Q: The target is an archaeal muconolactone isomerase domain-containing protein: MARFLILWRVDTMKVPESPEEQMTLSTKLMNMVKEDLKRGMLDWGGFVGGHVGYAIAEGTEQEIALALAKYSPYIKFKVNPVLSVSQVDEIMKAMSKA

The starting nanobody is: EVQLVESGGGLVQPGGSLRLSCAASGYTDSIYVMGWYRQAPGKGREFVAAITVDGITLYADSVKGRFTISRDNSKNTVYLQMNSLRAEDTAVYYCAAMLDGGFRFDYWGQGTQVTVSS

Where is the site?

A: It centres on two helical stretches of the target, around E35–G40 and Q62–K70, which mix charged and hydrophobic residues. Both chains are numbered sequentially, without an antibody scheme. All structures and outcomes here come from computation, not measurement. The starting nanobody, which has no reliable pose, is the first baseline, meaning the best design so far.

Q: What does D106N in CDR3 do?

A: Predicted binding is unchanged, so D106 stays. The neutral asparagine only grazes target R39.

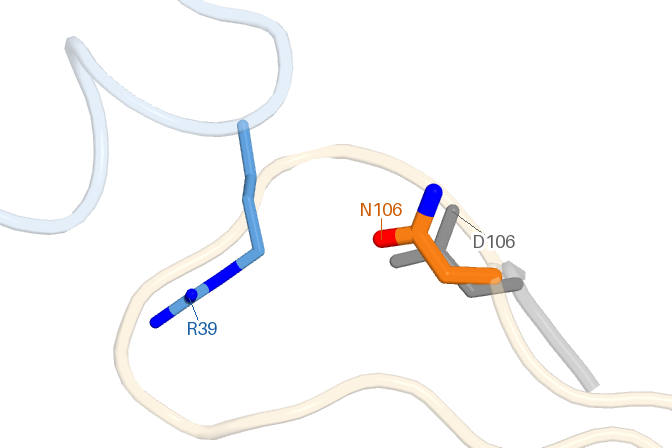
D106N beside target R39, with the old side chain gray, the new one orange and target residues blue. Here and below, any dashes link polar atoms that lie close in one sampled model; only those that persist from model to model count as bonds in the text.

Q: And D100P, in the same loop?

A: Predicted binding is improved, and this mutant becomes the baseline. The nanobody now has a pose, though P100 only brushes target D36 and K70. Proline may help by stiffening the loop or removing a negative charge near target D36.

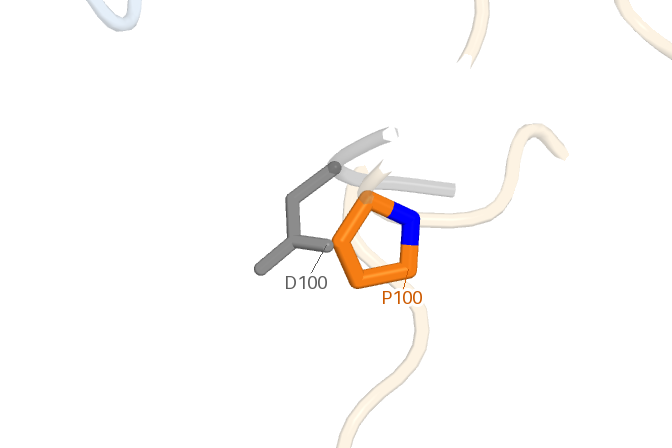
D100P, with no target residue near enough to be drawn.

Q: What about P100G with D106S?

A: The pair leaves predicted binding unchanged and is not kept. The G100 backbone hydrogen-bonds to target K70, while S106 loses the aspartate's faint contact with target R39. Binder R104 switches its salt bridge from target E58 to E63. Target L66 gains packing from binder A50 but loses a backbone hydrogen bond with binder Y32. These shifts may cancel.

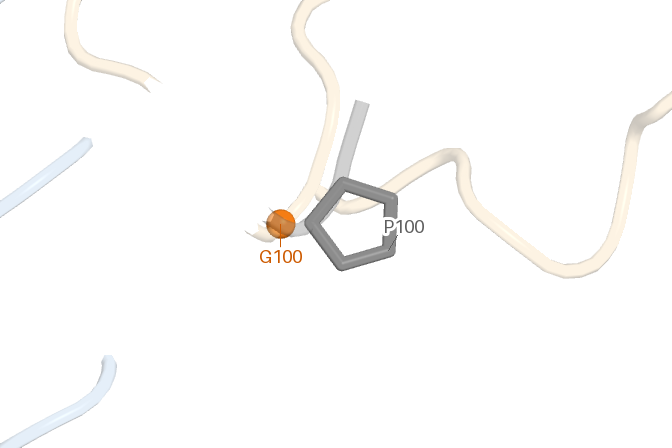
P100G, with no target residue within drawing range.

Q: How does M98V in CDR3 fare?

A: Predicted binding is sharply reduced. M98 rests against target E63 and A67, and the mutant cannot be placed reliably. Short, branched valine probably lacks methionine's reach.

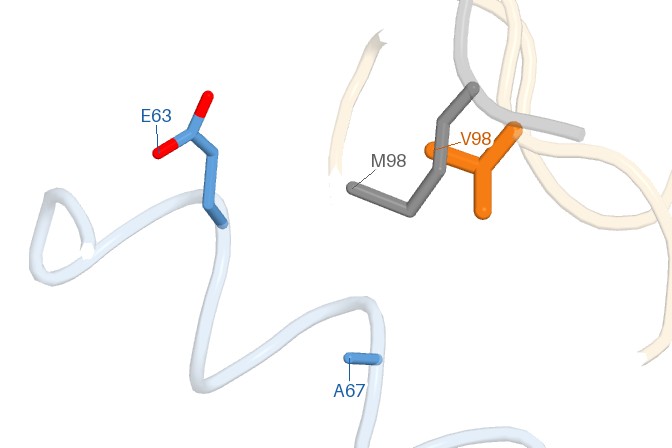
M98V with target E63 and A67.

Q: What happens with G102S, further along CDR3?

A: It improves predicted binding and is carried forward. Glycine's backbone hydrogen bond to target D36 gives way to light contacts with target R39, G40 and A67. Binder Y32, A50 and I56 gain packing against target A67, L66 and A69 respectively. That may outweigh two further losses: binder F103's backbone bond to target R39 and binder R104's salt bridge to target E58.

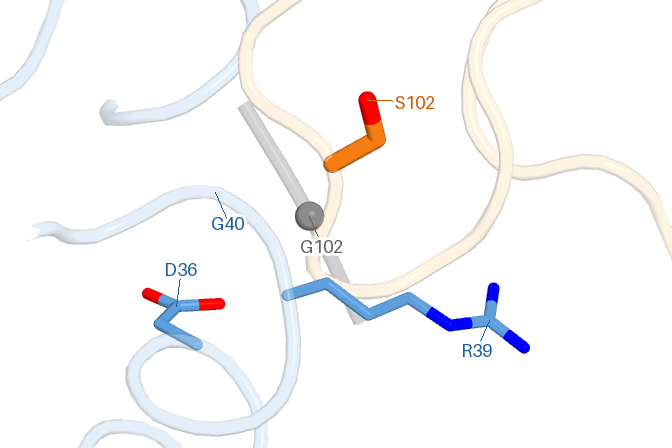
G102S with target D36, R39 and G40.

Q: And S102E at that position?

A: Predicted binding is improved, so E102 joins the baseline. The longer, negative side chain lies against target R39 and forms a salt bridge with it, plausibly making up for binder L99's lost packing on that arginine.

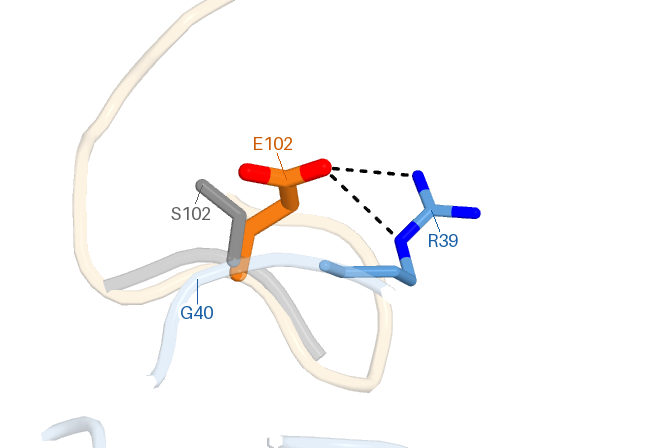
S102E with target R39 and G40.

Q: What does P100N do?

A: Predicted binding is unchanged, and proline stays. Asparagine retains the backbone hydrogen bond that P100 now makes to target R39 and adds a hydrogen bond to target K70. Binder F103 picks up target I64, but binder Y32 stops packing against target L66, perhaps an even trade.

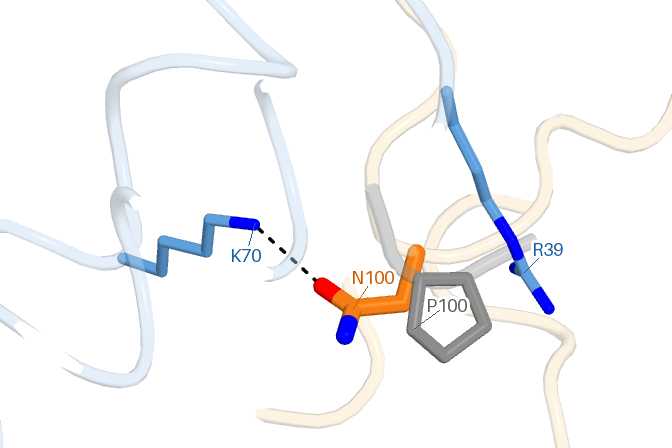
P100N with target R39 and K70.

Q: How about F103L in CDR3?

A: Predicted binding is greatly reduced. F103 nestles among target D36, G40, M41, A57, A67 and L68, and with leucine no dependable pose emerges. The large, flat ring seems necessary to fill this mostly nonpolar pocket.

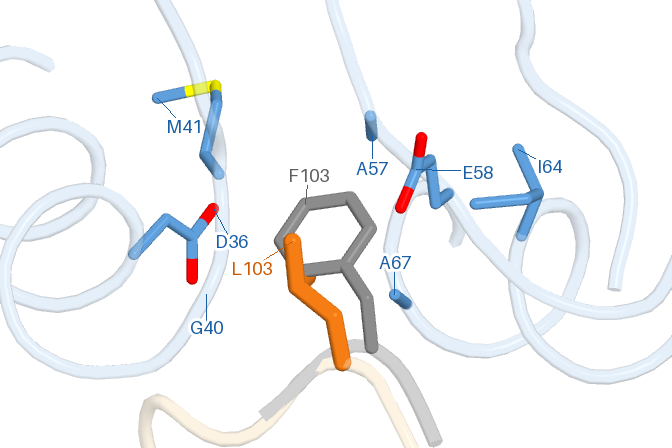
F103L with target D36, G40, M41, A57, E58, I64 and A67.

Q: And E102L?

A: This change strongly reduces predicted binding. Leucine still lies against target R39 but cannot form the salt bridge. Binder F103 and R104 gain packing with target I64 and G59 respectively, so the likely problem is putting a hydrophobic group beside arginine's charge.

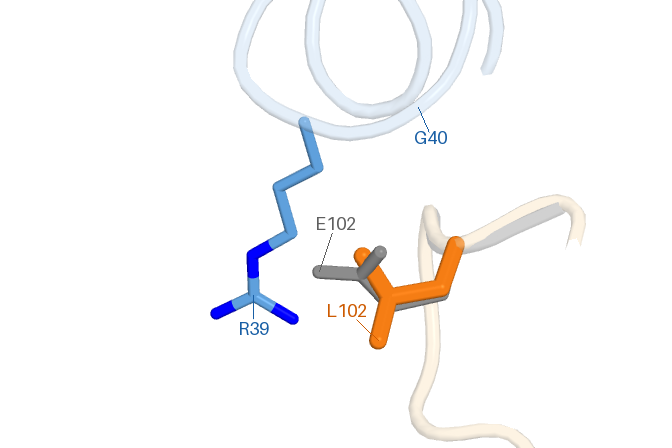
E102L with target R39 and G40.

Q: What comes of R104S in CDR3?

A: Predicted binding is reduced. Arginine contacts target M1 and E63 and forms a salt bridge with the latter, whereas serine scarcely reaches E63. Both length and positive charge probably matter.

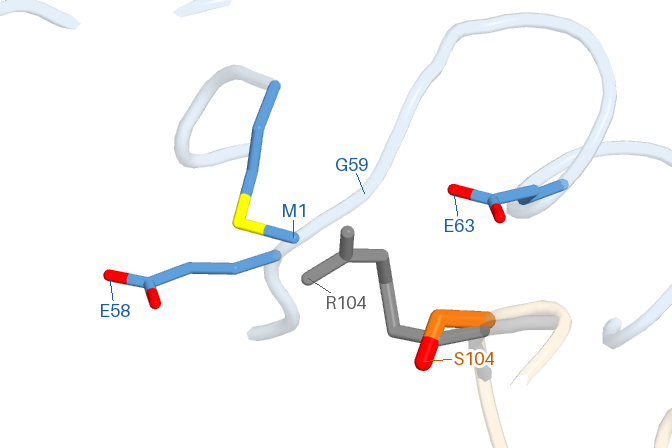
R104S with target M1, E58, G59 and E63.

Q: What about P100E?

A: The mutant shows reduced predicted binding. Glutamate keeps the backbone bond to target R39 and gains a salt bridge to target K70, but sits near negative target D36. The packing shifts elsewhere match those of P100N, which points to repulsion as the cost.

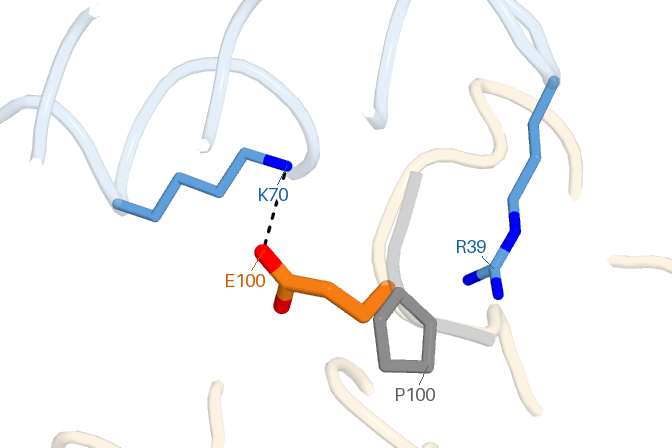
P100E with target R39 and K70.

Q: And L99W together with F103L, both in CDR3?

A: Predicted binding is severely reduced, and no trustworthy pose remains. L99 only skims target R39, while F103 fills its pocket. F103L alone does similar damage, so the tryptophan's effect is unclear, beyond providing no rescue.

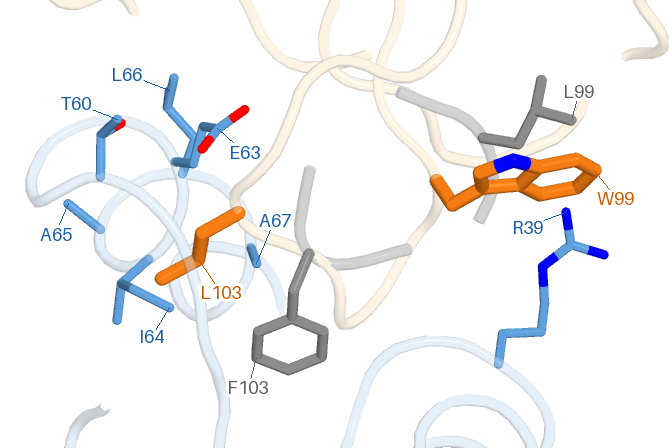
F103L and L99W laid onto the baseline's pose, with target R39, T60 and E63–A67.

Q: How does L99F with E102R fare?

A: Together they reduce predicted binding. Phenylalanine, like leucine, hardly meets target R39. R102 packs against that residue and hydrogen-bonds to its backbone, but the salt bridge is gone. Charge reversal is a plausible cause, though neither change is tested alone.

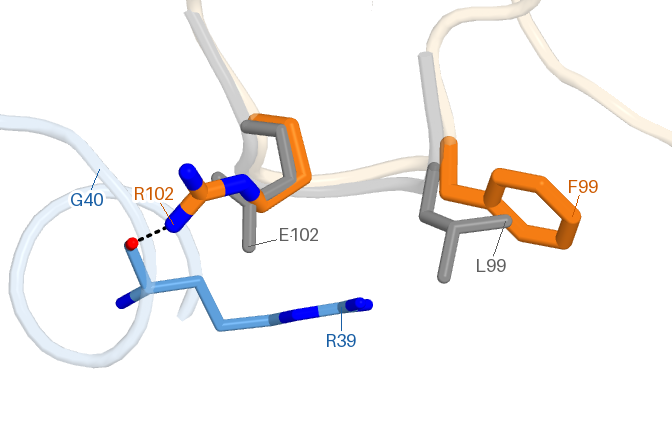
E102R and L99F with target R39 and G40.

Q: What about Y32N in CDR1 with I56F in CDR2?

A: Predicted binding is unchanged, and neither is kept. Y32 hydrogen-bonds to the backbone of target L66 and K70 and packs against both and A67; asparagine makes no lasting contact. F56 keeps isoleucine's contact with target A69 and adds L66, possibly compensating.

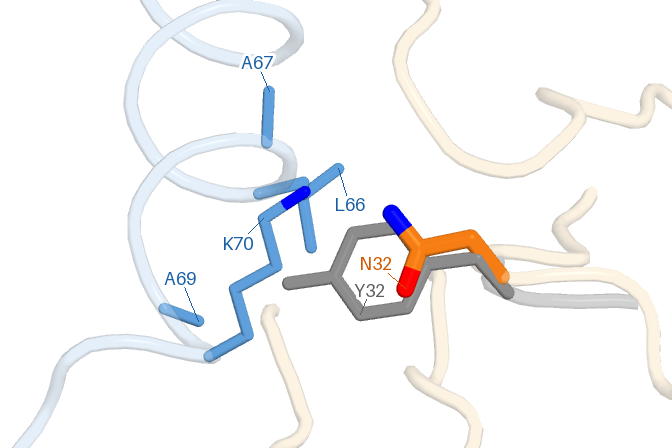
Y32N with target L66, A67, A69 and K70.

Q: And P100N combined with D106S?

A: Predicted binding is improved, and both enter the baseline. N100 again keeps the backbone bond to target R39 and adds a hydrogen bond to K70, with the same shifts at binder F103 and Y32. Binder L99 also regains packing against target R39. P100N alone is neutral, so D106S appears to contribute, but neither D106 nor S106 steadily touches the target, and the contacts do not explain how.

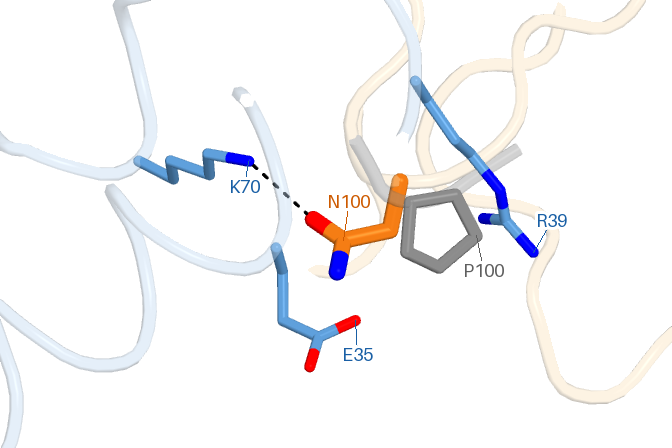
P100N with target E35, R39 and K70.

Q: What happens with V33I in CDR1 plus A50V in CDR2?

A: Predicted binding is drastically reduced. Both original residues sit against target L66, and the mutant has no reliable pose. Extra bulk may crowd that leucine, though either change could be responsible.

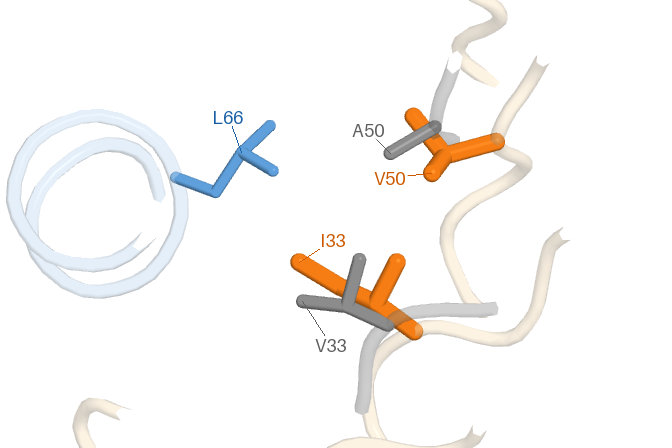
V33I and A50V with target L66.

Q: What does N100G do?

A: It reduces predicted binding. The backbone bond to target R39 survives, but the hydrogen bond to target K70 disappears. Proline also lacks that bond, so glycine's flexibility may be part of the cost.

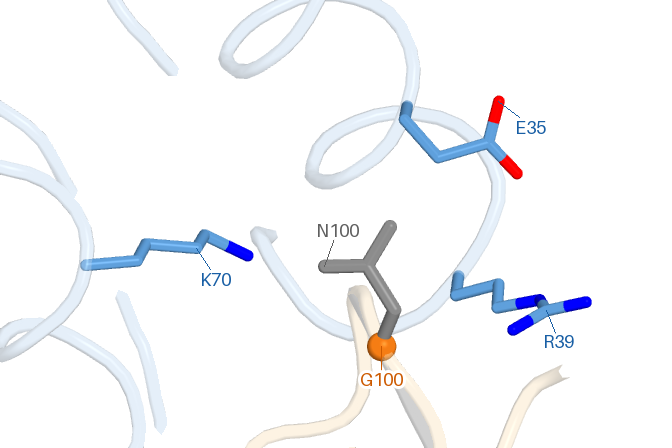
N100G with target E35, R39 and K70.

Q: And F105L in CDR3?

A: Predicted binding is reduced. Leucine preserves the packing and backbone hydrogen bond with target E63 but loses target L66. The aromatic ring apparently supplies the reach to cover both.

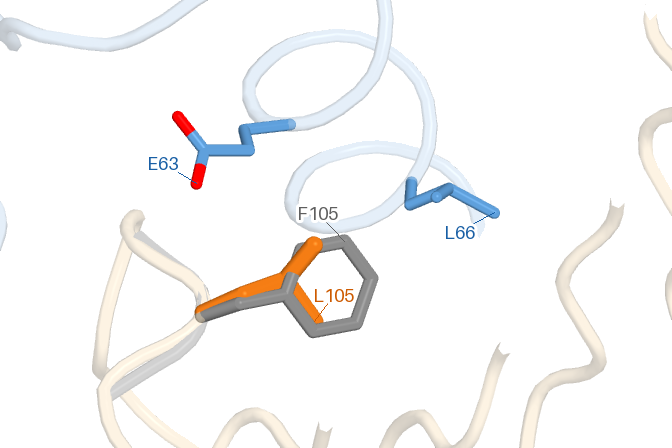
F105L with target E63 and L66.

Q: Which design is best overall?

A: The one carrying D100N, G102E and D106S relative to the start, with greatly improved predicted binding and a confidently modelled interface: EVQLVESGGGLVQPGGSLRLSCAASGYTDSIYVMGWYRQAPGKGREFVAAITVDGITLYADSVKGRFTISRDNSKNTVYLQMNSLRAEDTAVYYCAAMLNGEFRFSYWGQGTQVTVSS

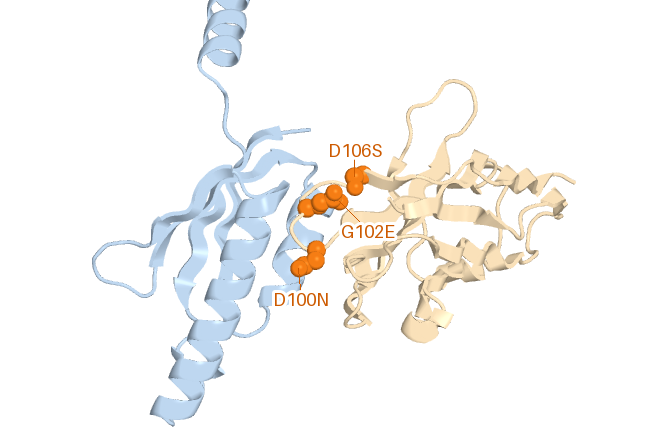
The final complex, with the target pale blue, the binder pale orange and side chains that differ from the start as orange spheres.

Q: What does this target want from a binder?

A: The predictions favor large hydrophobic side chains in CDR3: F103 in the pocket between the target's helices, F105 across target E63 and L66, and M98 against target E63 and A67. Compact binder V33 and A50 suit the space around target L66.

Around that core, they favor binder R104 paired with target E63, neutral N100 bonding to target K70 (in combination with binder S106), and E102 beside target R39, although the final model shows packing there without the earlier salt bridge. On the binder, they argue against shrinking positions 98 and 103–105, enlarging 33 and 50 together, an acid or glycine in place of N100, and leucine, or probably arginine, at 102.